The target was an EthD domain-containing protein from Chloroflexota, a chain that may be one domain of a larger protein. The binder was a minibinder of 93 residues. Everything here was computed, not measured: the structures are models, and each effect I report rests on how a structure prediction model scored the interface.

Target sequence: MARISPGAARHMYKMIFGAKRKAGMSRDEFGRYWTTTHADKARKVPGIKRYVINLAPDLSGSGREMAYDGFAEAWFETEEDMRASNRSPELRIVLDDEPNLFDLSTRFSVIVQEHVIIE

The site was mostly helical. Target residues E79, M82, R83, N86, R87, R92, L95, D96, P99 and N100 lay along it, with L104 and S105 further on, K22 and R107 in loops, and I111 on a strand. It mixed positive arginines, a few acids and some greasy patches, so a binder had to match charge in one place and cover carbon in another.

Starting binder sequence: DLLEALKNLPKGYLDPPNFDDLVDAVVEEEEPPHLPALPAETEEEKAAARELREELGELITKLIKEIVEEREAAGKEIDVDEIYDEFVEKYLN

Modelled complex:
């Protein structure tokens, strides 16, 4: 019944970051580092409303590598929150830590808005 | 060479909102946003990459400021797309 107007329906922004783990790091070590040491830094970044780390499972059992070892998703309520986050000193600390767990030659990030198809 | 690094930025390094936020920081006289981390493998490379990222941010911000000041002196309004195009033409071609 009630429709969200375009102005009132201003959608949350989401950053999606993906990468492979750095050379020499096991999948278990990578997941532990990302979800503990790195995540402890990331949770201090202002402006993030929701933060999710997605770890790629070993589905094959054969040891074949997926194109990426995981993805982070960060939701921002407004563009202003995202901009404040991006200039924060806490984000600098996160960026400085990234080479400790990621092969940054494989990294990507994009800004998206969700379009929910199934609730 | 910092100018050489500028011409060899990783793919997407200045994609929105990165460049746009740098322009806004210049116009609003605010702290600029942090640019993406650069690849590094060894500890020596990590330290160099951290330093290079900071130096690139400072350089790009300075160059944007020069473009903004020139445009303002010419009576032009701030247009991020035009500033980006001029930046690309002057420094990335």
């Amino acid at each position: 019944m009630a429709r969200i107007s375009p102005g009132a329906a201003r959608h949350m922004y989401k950053m999606i970051f993906g990468a492979k783990r750095k050379a020499g790091m096991s999948r278990d070590e990578f997941g532990r580092y990302w979800t503990t040491t790195h995540a402890d830094k990331a949770r201090k970044v202002p402006g993030i409303k929701r933060y999710v780390i997605n770890l790629a499972p070993d589905l094959s059992g054969s040891g074949r590598e997926m194109a990426y070892d995981g993805f982070a998703e960060a939701w921002f309520e407004t563009e202003e929150d995202m901009r404040a986050s991006n200039r924060s000193p806490e984000l600098r600390i996160v960026l400085d830590d990234e080479p400790n767990l990621f092969d940054l030659s494989t990294r990507f990030s994009v800004i998206v808005q969700e379009h929910v198809i199934i609730e | 060479d910092l100018l050489e690094a500028l011409k060899n930025l990783p793919k997407g390094y200045l994609d929105p909102p990165n460049f746009d936020d740098l322009v806004d920081a210049v116009v609003e006289e605010e702290e600029p946003p942090h640019l993406p981390a650069l690849p590094a493998e060894t500890e020596e490379e990590k330290a160099a990459a951290r330093e290079l990222r900071e130096e690139l941010g400072e350089l790009i911000t300075k160059l944007i400021k020069e473009i903004v000041e020139e445009r303002e002196a010419a009576g032009k309004e701030i247009d991020v797309d035009e500033i980006y195009d001029e930046f690309v033409e002057k420094y990335l071609n």

In the starting model, the binder's second helix and the loop after it lay near R83, N86 and R87, and its third helix faced R92, D96 and P99. Each swap was made on the incumbent, the best design so far, and was kept only if it was predicted to beat it.

## Trial 1: D21→F

The first swap was D21→F, on the binder's second helix. The old aspartate only grazed target residues R83 and N86. With D21→F, the binder was predicted to bind the target more tightly, so it became the incumbent. F21 now lay against M82, R83 and N86, though the salt bridge from the binder's D24 to R83 was lost. The likely reason is that a large aromatic ring covers more of this surface than a short acid can.

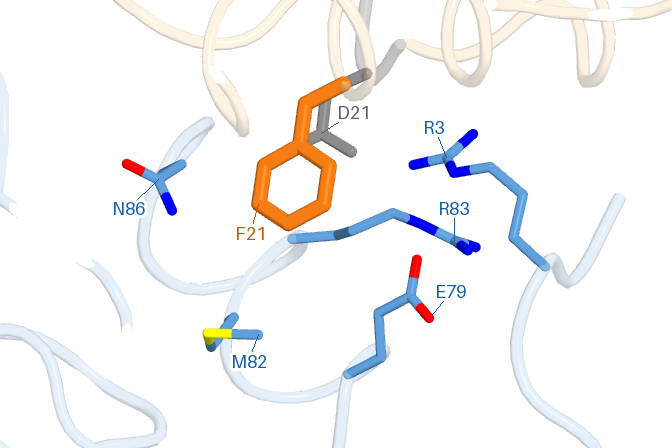
D21→F, with the old side chain in gray, the new one in orange and target residues R3, E79, M82, R83 and N86 in blue. Each close-up shows one of several predicted models, with close polar atoms joined by dashes; the text follows the consensus of the predictions, so the two can differ.

## Trial 2: E31→I

Next came E31→I, in the loop after that helix. E31 made only slight contact with the target's R87. Predicted binding to the target, given E31→I, dropped, and the incumbent stayed. I31 touched R87 just as lightly, while the binder's H34 lost its packing on L91 and L95. One possible reason is that isoleucine gave up a negative charge near a positive arginine.

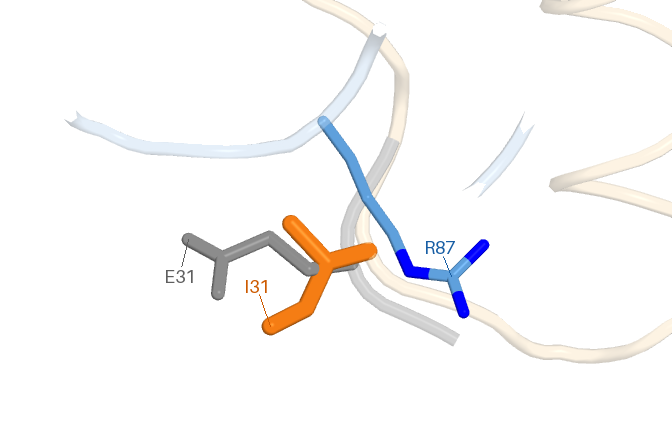
E31→I beside target residue R87.

## Trial 3: D20→F

D20→F put an aromatic ring one position before F21. D20 had no steady contact with the target. When D20→F was introduced into the incumbent, predicted binding was greatly weakened, and the swap was dropped. F20 found no steady contact either, but F21 lost its packing on N86 and the binder's R53 lost its packing on L95. Those losses fit the result, though why a swap at D20 should cause them isn't clear.

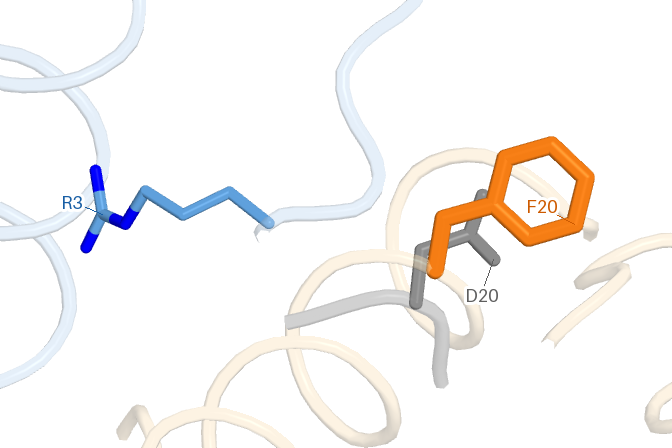
D20→F, drawn with target residue R3.

## Trial 4: E30→W

E30 sat in the loop, in a salt bridge with the target's R87 and with the like-charged E80 close by. The swap was E30→W. It was expected to lower affinity for the target, and the incumbent stood. W30 packed on R83 instead, and the salt bridge to R87 was gone. Tryptophan is large but uncharged, so it probably couldn't replace that attraction.

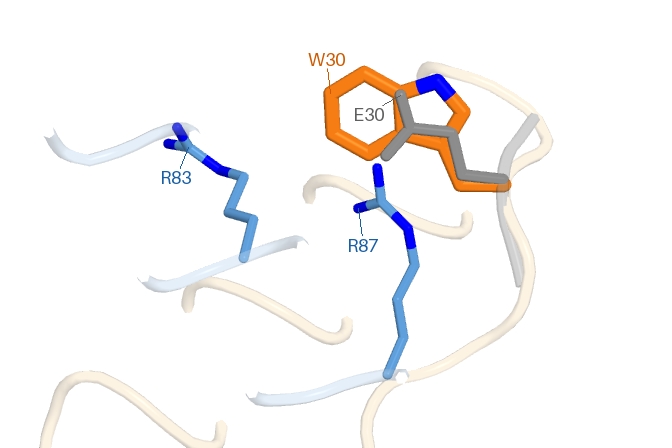
E30→W near target residues R83 and R87.

## Trial 5: H34→Q

H34, also in the loop, was one of the busiest binder residues. Its backbone hydrogen-bonded with the backbone of N86, its side chain hydrogen-bonded to the backbone of R87 and S88, and it packed on R87, L91, R92 and L95. The swap was H34→Q. With it, the binder was predicted to bind the target less tightly, so H34 was kept. Q34 held the backbone pairing and the bond to S88, but lost the one to R87 and the packing on R87 and L95. Glutamine is polar but lacks histidine's aromatic ring, which may be why it covered less.

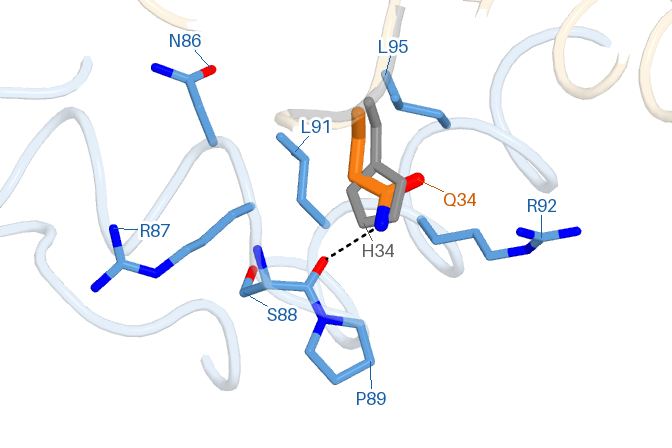
H34→Q, with target residues N86, R87, S88, P89, L91, R92 and L95.

## Trial 6: D20→Y

D20 came up again, this time as D20→Y, from a residue with no steady target contact to an aromatic one with a hydroxyl group. Predicted binding dropped, and the incumbent was unchanged. Y20 made no steady contact, while H34 lost its packing on L91 and L95 and the binder's P39 lost its packing on L104. As with phenylalanine, the changes showed up away from the swap, and the contacts don't say why.

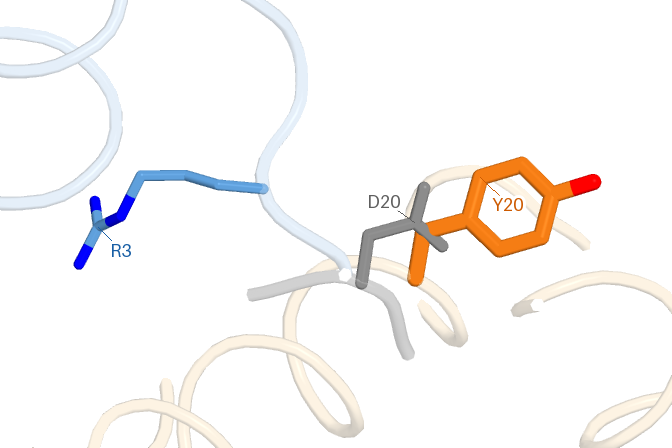
D20→Y, drawn with target residue R3.

## Trial 7: K46→F

K46, on the binder's third helix, packed on the target's P99 and hydrogen-bonded to N100, with the like-charged K22 nearby. The swap was K46→F. When it was introduced into the incumbent, predicted binding to the target was weakened, and the lysine stayed. F46 still packed on P99 but no longer bonded to N100. Losing that polar contact may have contributed, since phenylalanine's side chain can't make an ordinary hydrogen bond.

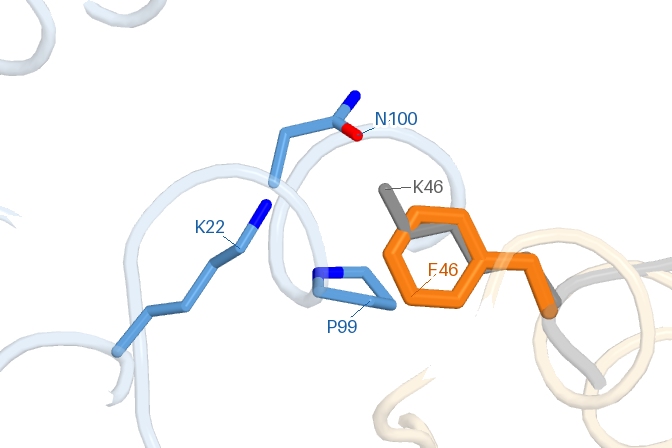
K46→F, with target residues K22, P99 and N100.

## Trial 8: E28→Q

E28→Q removed a negative charge near the end of the second helix while keeping the side chain about the same size. E28 had no steady contact with the target. The swap was expected to lower affinity, and it wasn't carried forward. Q28 only brushed R83, and nothing else in the listed contacts changed, so they leave the result unexplained.

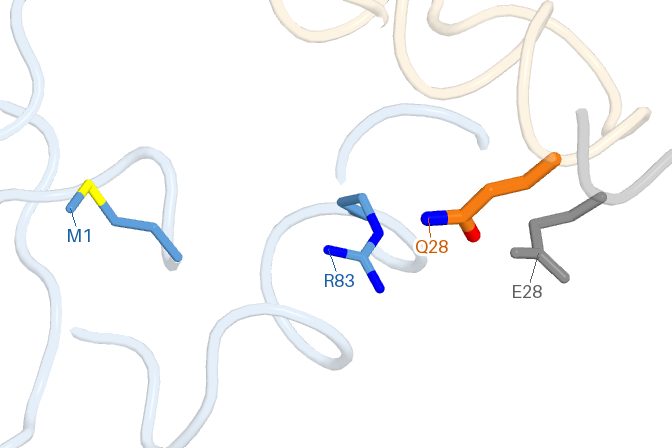
E28→Q, with target residues M1 and R83.

## Trial 9: P33→E

P33 packed on the target's N86 from the loop. P33→E placed an acid there, close to two arginines. With P33→E, the binder was predicted to bind the target much less tightly, and the proline stayed. Yet E33 formed salt bridges with R83 and R87 and still packed on N86. On contacts alone it looked richer, so they don't explain the fall. New salt bridges, it seems, don't guarantee a better prediction.

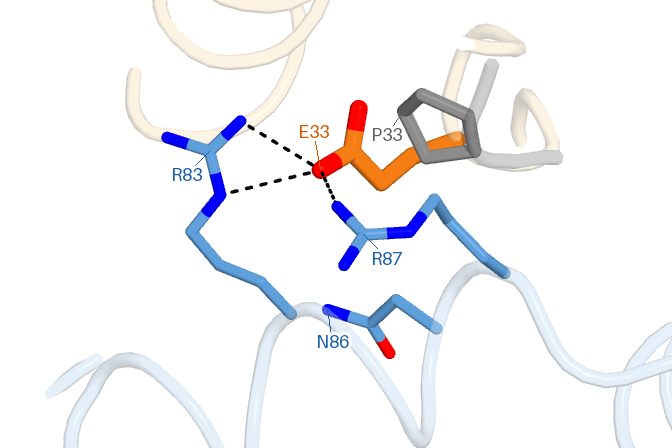
P33→E among target residues R83, N86 and R87.

## Trial 10: E31→Y

E31 returned as E31→Y. As before, the glutamate made only light contact with R87. Predicted binding given this swap dropped sharply, and the incumbent held. Y31 touched R87 no more than E31 had, while H34 lost its packing on L91 and L95, and R53 lost its packing on L95. Like isoleucine, tyrosine removed the negative charge near R87, which may be the shared cause.

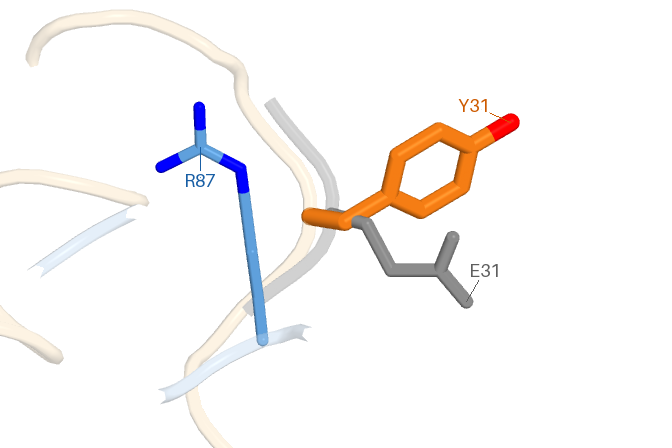
E31→Y beside target residue R87.

## Trial 11: P17→I

P17, early in the second helix, packed on the target's I111. P17→I exchanged one nonpolar side chain for another. When it was introduced into the incumbent, predicted binding was greatly weakened, so the proline remained. I17 still packed on I111, and the main loss was distant: R53 no longer packed on L95. The local contact doesn't account for so large a change.

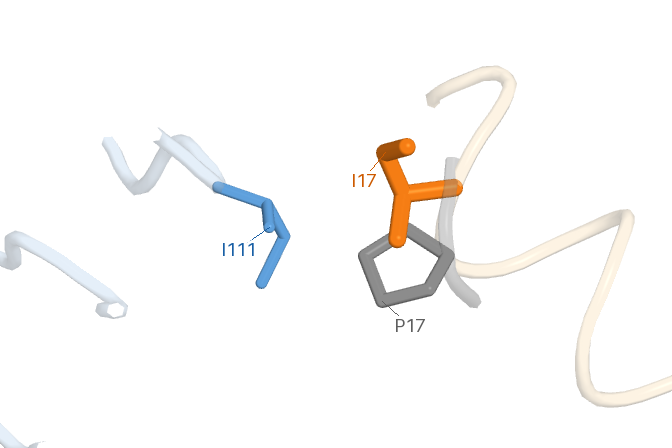
P17→I against target residue I111.

## Trial 12: R53→A

R53, on the third helix, made a salt bridge with the target's D96 and packed on L95. R53→A cut that side chain back to a methyl group. It was expected to lower affinity for the target by a large margin, and it was rejected. A53 had no steady contact with the target. The plain inference is that alanine could replace neither the charge facing D96 nor the arginine's reach.

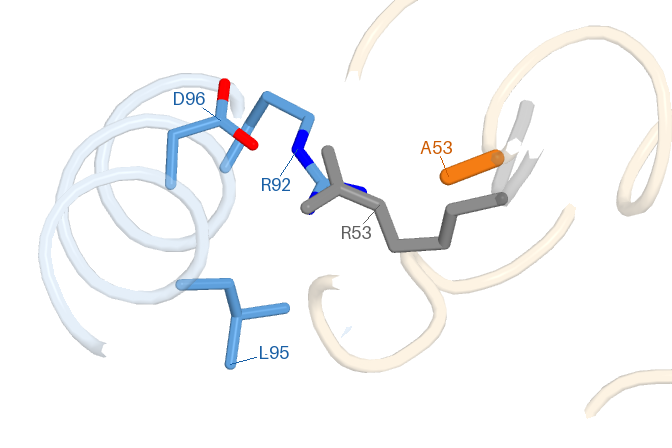
R53→A, with target residues R92, L95 and D96.

## Trial 13: H34→P

The next swap was H34→P, at the residue that bonded to N86, R87 and S88 and packed on the helix beyond. With it, the binder was predicted to bind much less tightly, so the histidine stayed. P34 packed on R92 and L95, but all the hydrogen bonds at this position were gone. Proline's side chain has no polar group to restore the bonds to R87 and S88, a likely part of the loss.

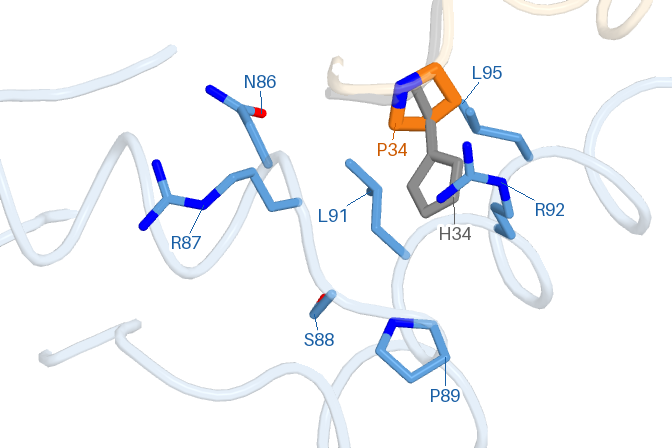
H34→P, with target residues N86, R87, S88, P89, L91, R92 and L95.

## Trial 14: E30→Y

E30, still in its salt bridge with R87, was swapped again, as E30→Y. Predicted binding dropped by a large amount, and the glutamate was retained. Y30 packed on R87 but couldn't form the salt bridge, and H34 lost its packing on L91 and L95. As with tryptophan, an uncharged aromatic seems a poor substitute for an acid facing this arginine.

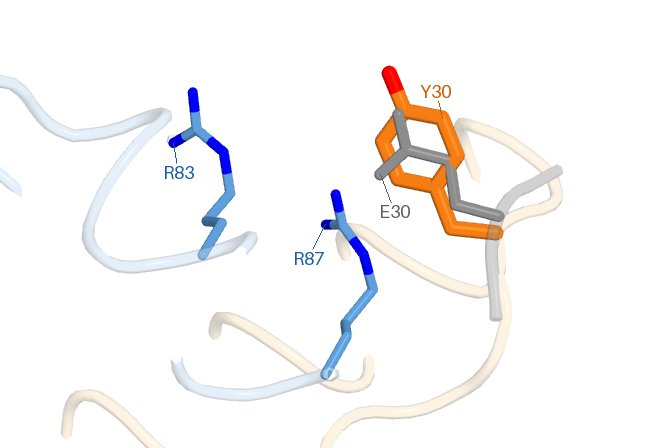
E30→Y near target residues R83 and R87.

## Trial 15: D24→L

In the incumbent, D24 packed on the target's R83, with the like-charged E79 nearby. D24→L removed the charge. When it was introduced, predicted binding was weakened, and D24 stayed. L24 still packed on R83, but F21 lost its packing on N86. Leucine offers R83 no opposite charge, which may explain part of the drop.

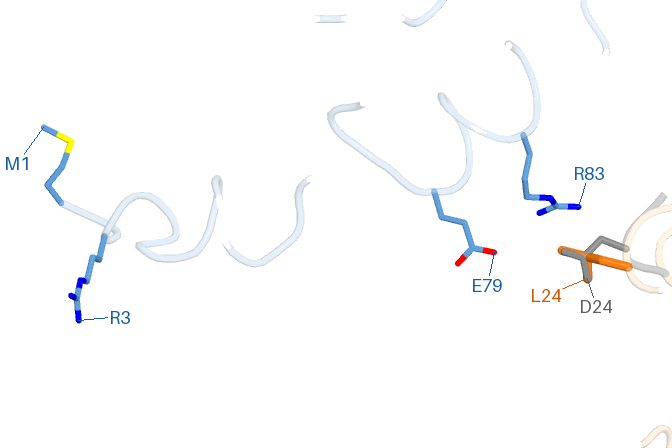
D24→L, with target residues M1, R3, E79 and R83.

## Trial 16: A37→L

A37, in the loop before the third helix, packed on the target's L95 and E98. A37→L lengthened a small nonpolar side chain. The swap was expected to raise affinity for the target, and it became part of the incumbent, alongside F21. L37 packed on D96 and P99, P39 gained packing on S105, and D24 regained its salt bridge with R83. H34 gave up its packing on L91 and L95. A larger greasy side chain against P99 is the likely gain.

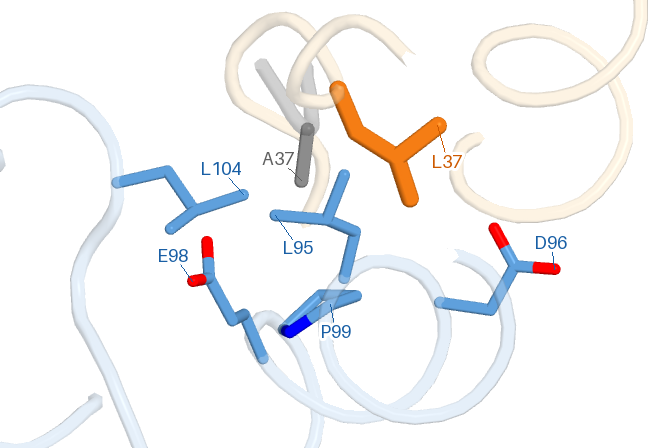
A37→L, with target residues L95, D96, E98, P99 and L104.

## Trial 17: P16→D

P16, in the loop before the second helix, made slight contact with the target's I111. The swap was P16→D. With it, the binder was predicted to bind about as tightly as before, so the incumbent stayed as it was. D16 formed a salt bridge with R107, and the binder's N18 gained a hydrogen bond to N86. These extra contacts brought no clear predicted benefit, and the model doesn't show why.

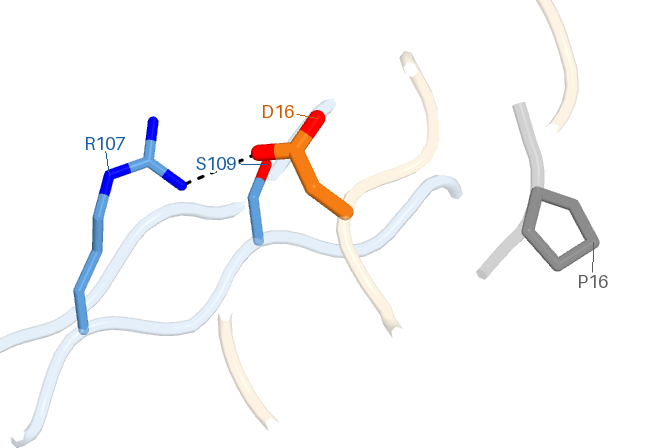
P16→D, with the old binder laid onto the new pose and target residues R107 and S109 drawn.

## Trial 18: L37→D

L37, packed on D96 and P99, was now swapped for an acid, L37→D. Predicted binding dropped steeply, and the leucine stayed. D37 still packed on P99 but sat close to D96. Two negative charges near each other, and the loss of a greasy side chain, both fit the result.

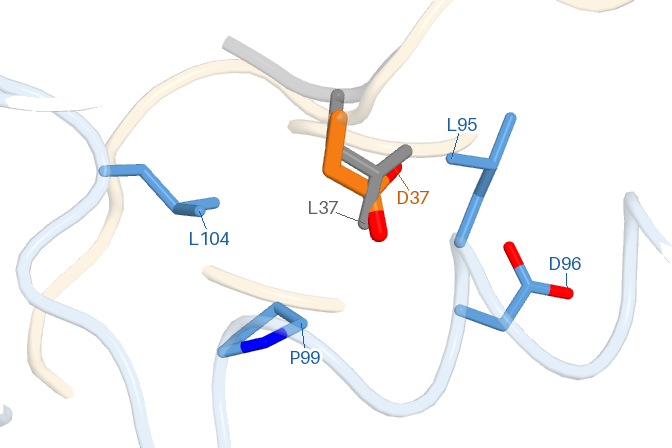
L37→D, with target residues L95, D96, P99 and L104.

## Trial 19: R50→F

R50, on the third helix, packed on the target's D96. The swap was R50→F. When it was introduced into the incumbent, predicted binding was left essentially unchanged, so the arginine was kept. F50 also packed on D96, while K46 lost its hydrogen bond to N100. That bond went without a predicted cost here, so its loss may not be what hurt K46→F.

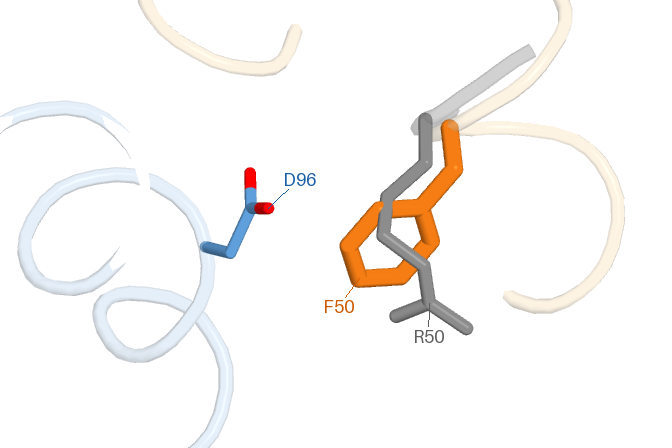
R50→F beside target residue D96.

## Where the design ended

The final design was the incumbent from A37→L, carrying two swaps from the start: D21→F and A37→L. It was predicted to bind far better than the starting design, and its modelled interface was a confident one.

Final binder sequence: DLLEALKNLPKGYLDPPNFDFLVDAVVEEEEPPHLPLLPAETEEEKAAARELREELGELITKLIKEIVEEREAAGKEIDVDEIYDEFVEKYLN

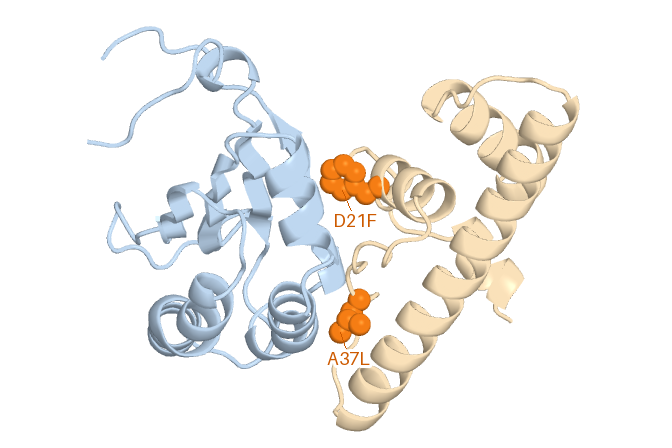
The whole final complex, with the target in pale blue, the binder in pale orange and the side chains that differ from the start as orange spheres.

## What this target wants from a binder

The predictions favor a large aromatic at position 21, lying across M82, R83 and N86, and a mid-sized greasy residue at 37, against P99. An acid at 37, near D96, was strongly disfavored.

Around the arginines they favor acids: E30 facing R87 and D24 facing R83. Neither aromatic tried at 30 made up for the lost charge. On the third helix they favor R53, which pairs with D96. E54 pairs with R92 in the final model, but it was never swapped.

H34 is best left as histidine, since neither glutamine nor proline kept its full set of contacts. P17, P33 and K46 are also best kept, though the contacts don't settle why. The same caution covers D20, E28 and E31, which touch the target little or not at all, yet every swap tried there was predicted to hurt.

Positions 16 and 50 looked more tolerant, each on the evidence of one swap. The broader lesson is to match charge along the arginines, put greasy bulk over M82 and P99, and not to count on an added salt bridge: the one at 16 brought no clear predicted gain, and those at 33 came with a large predicted loss.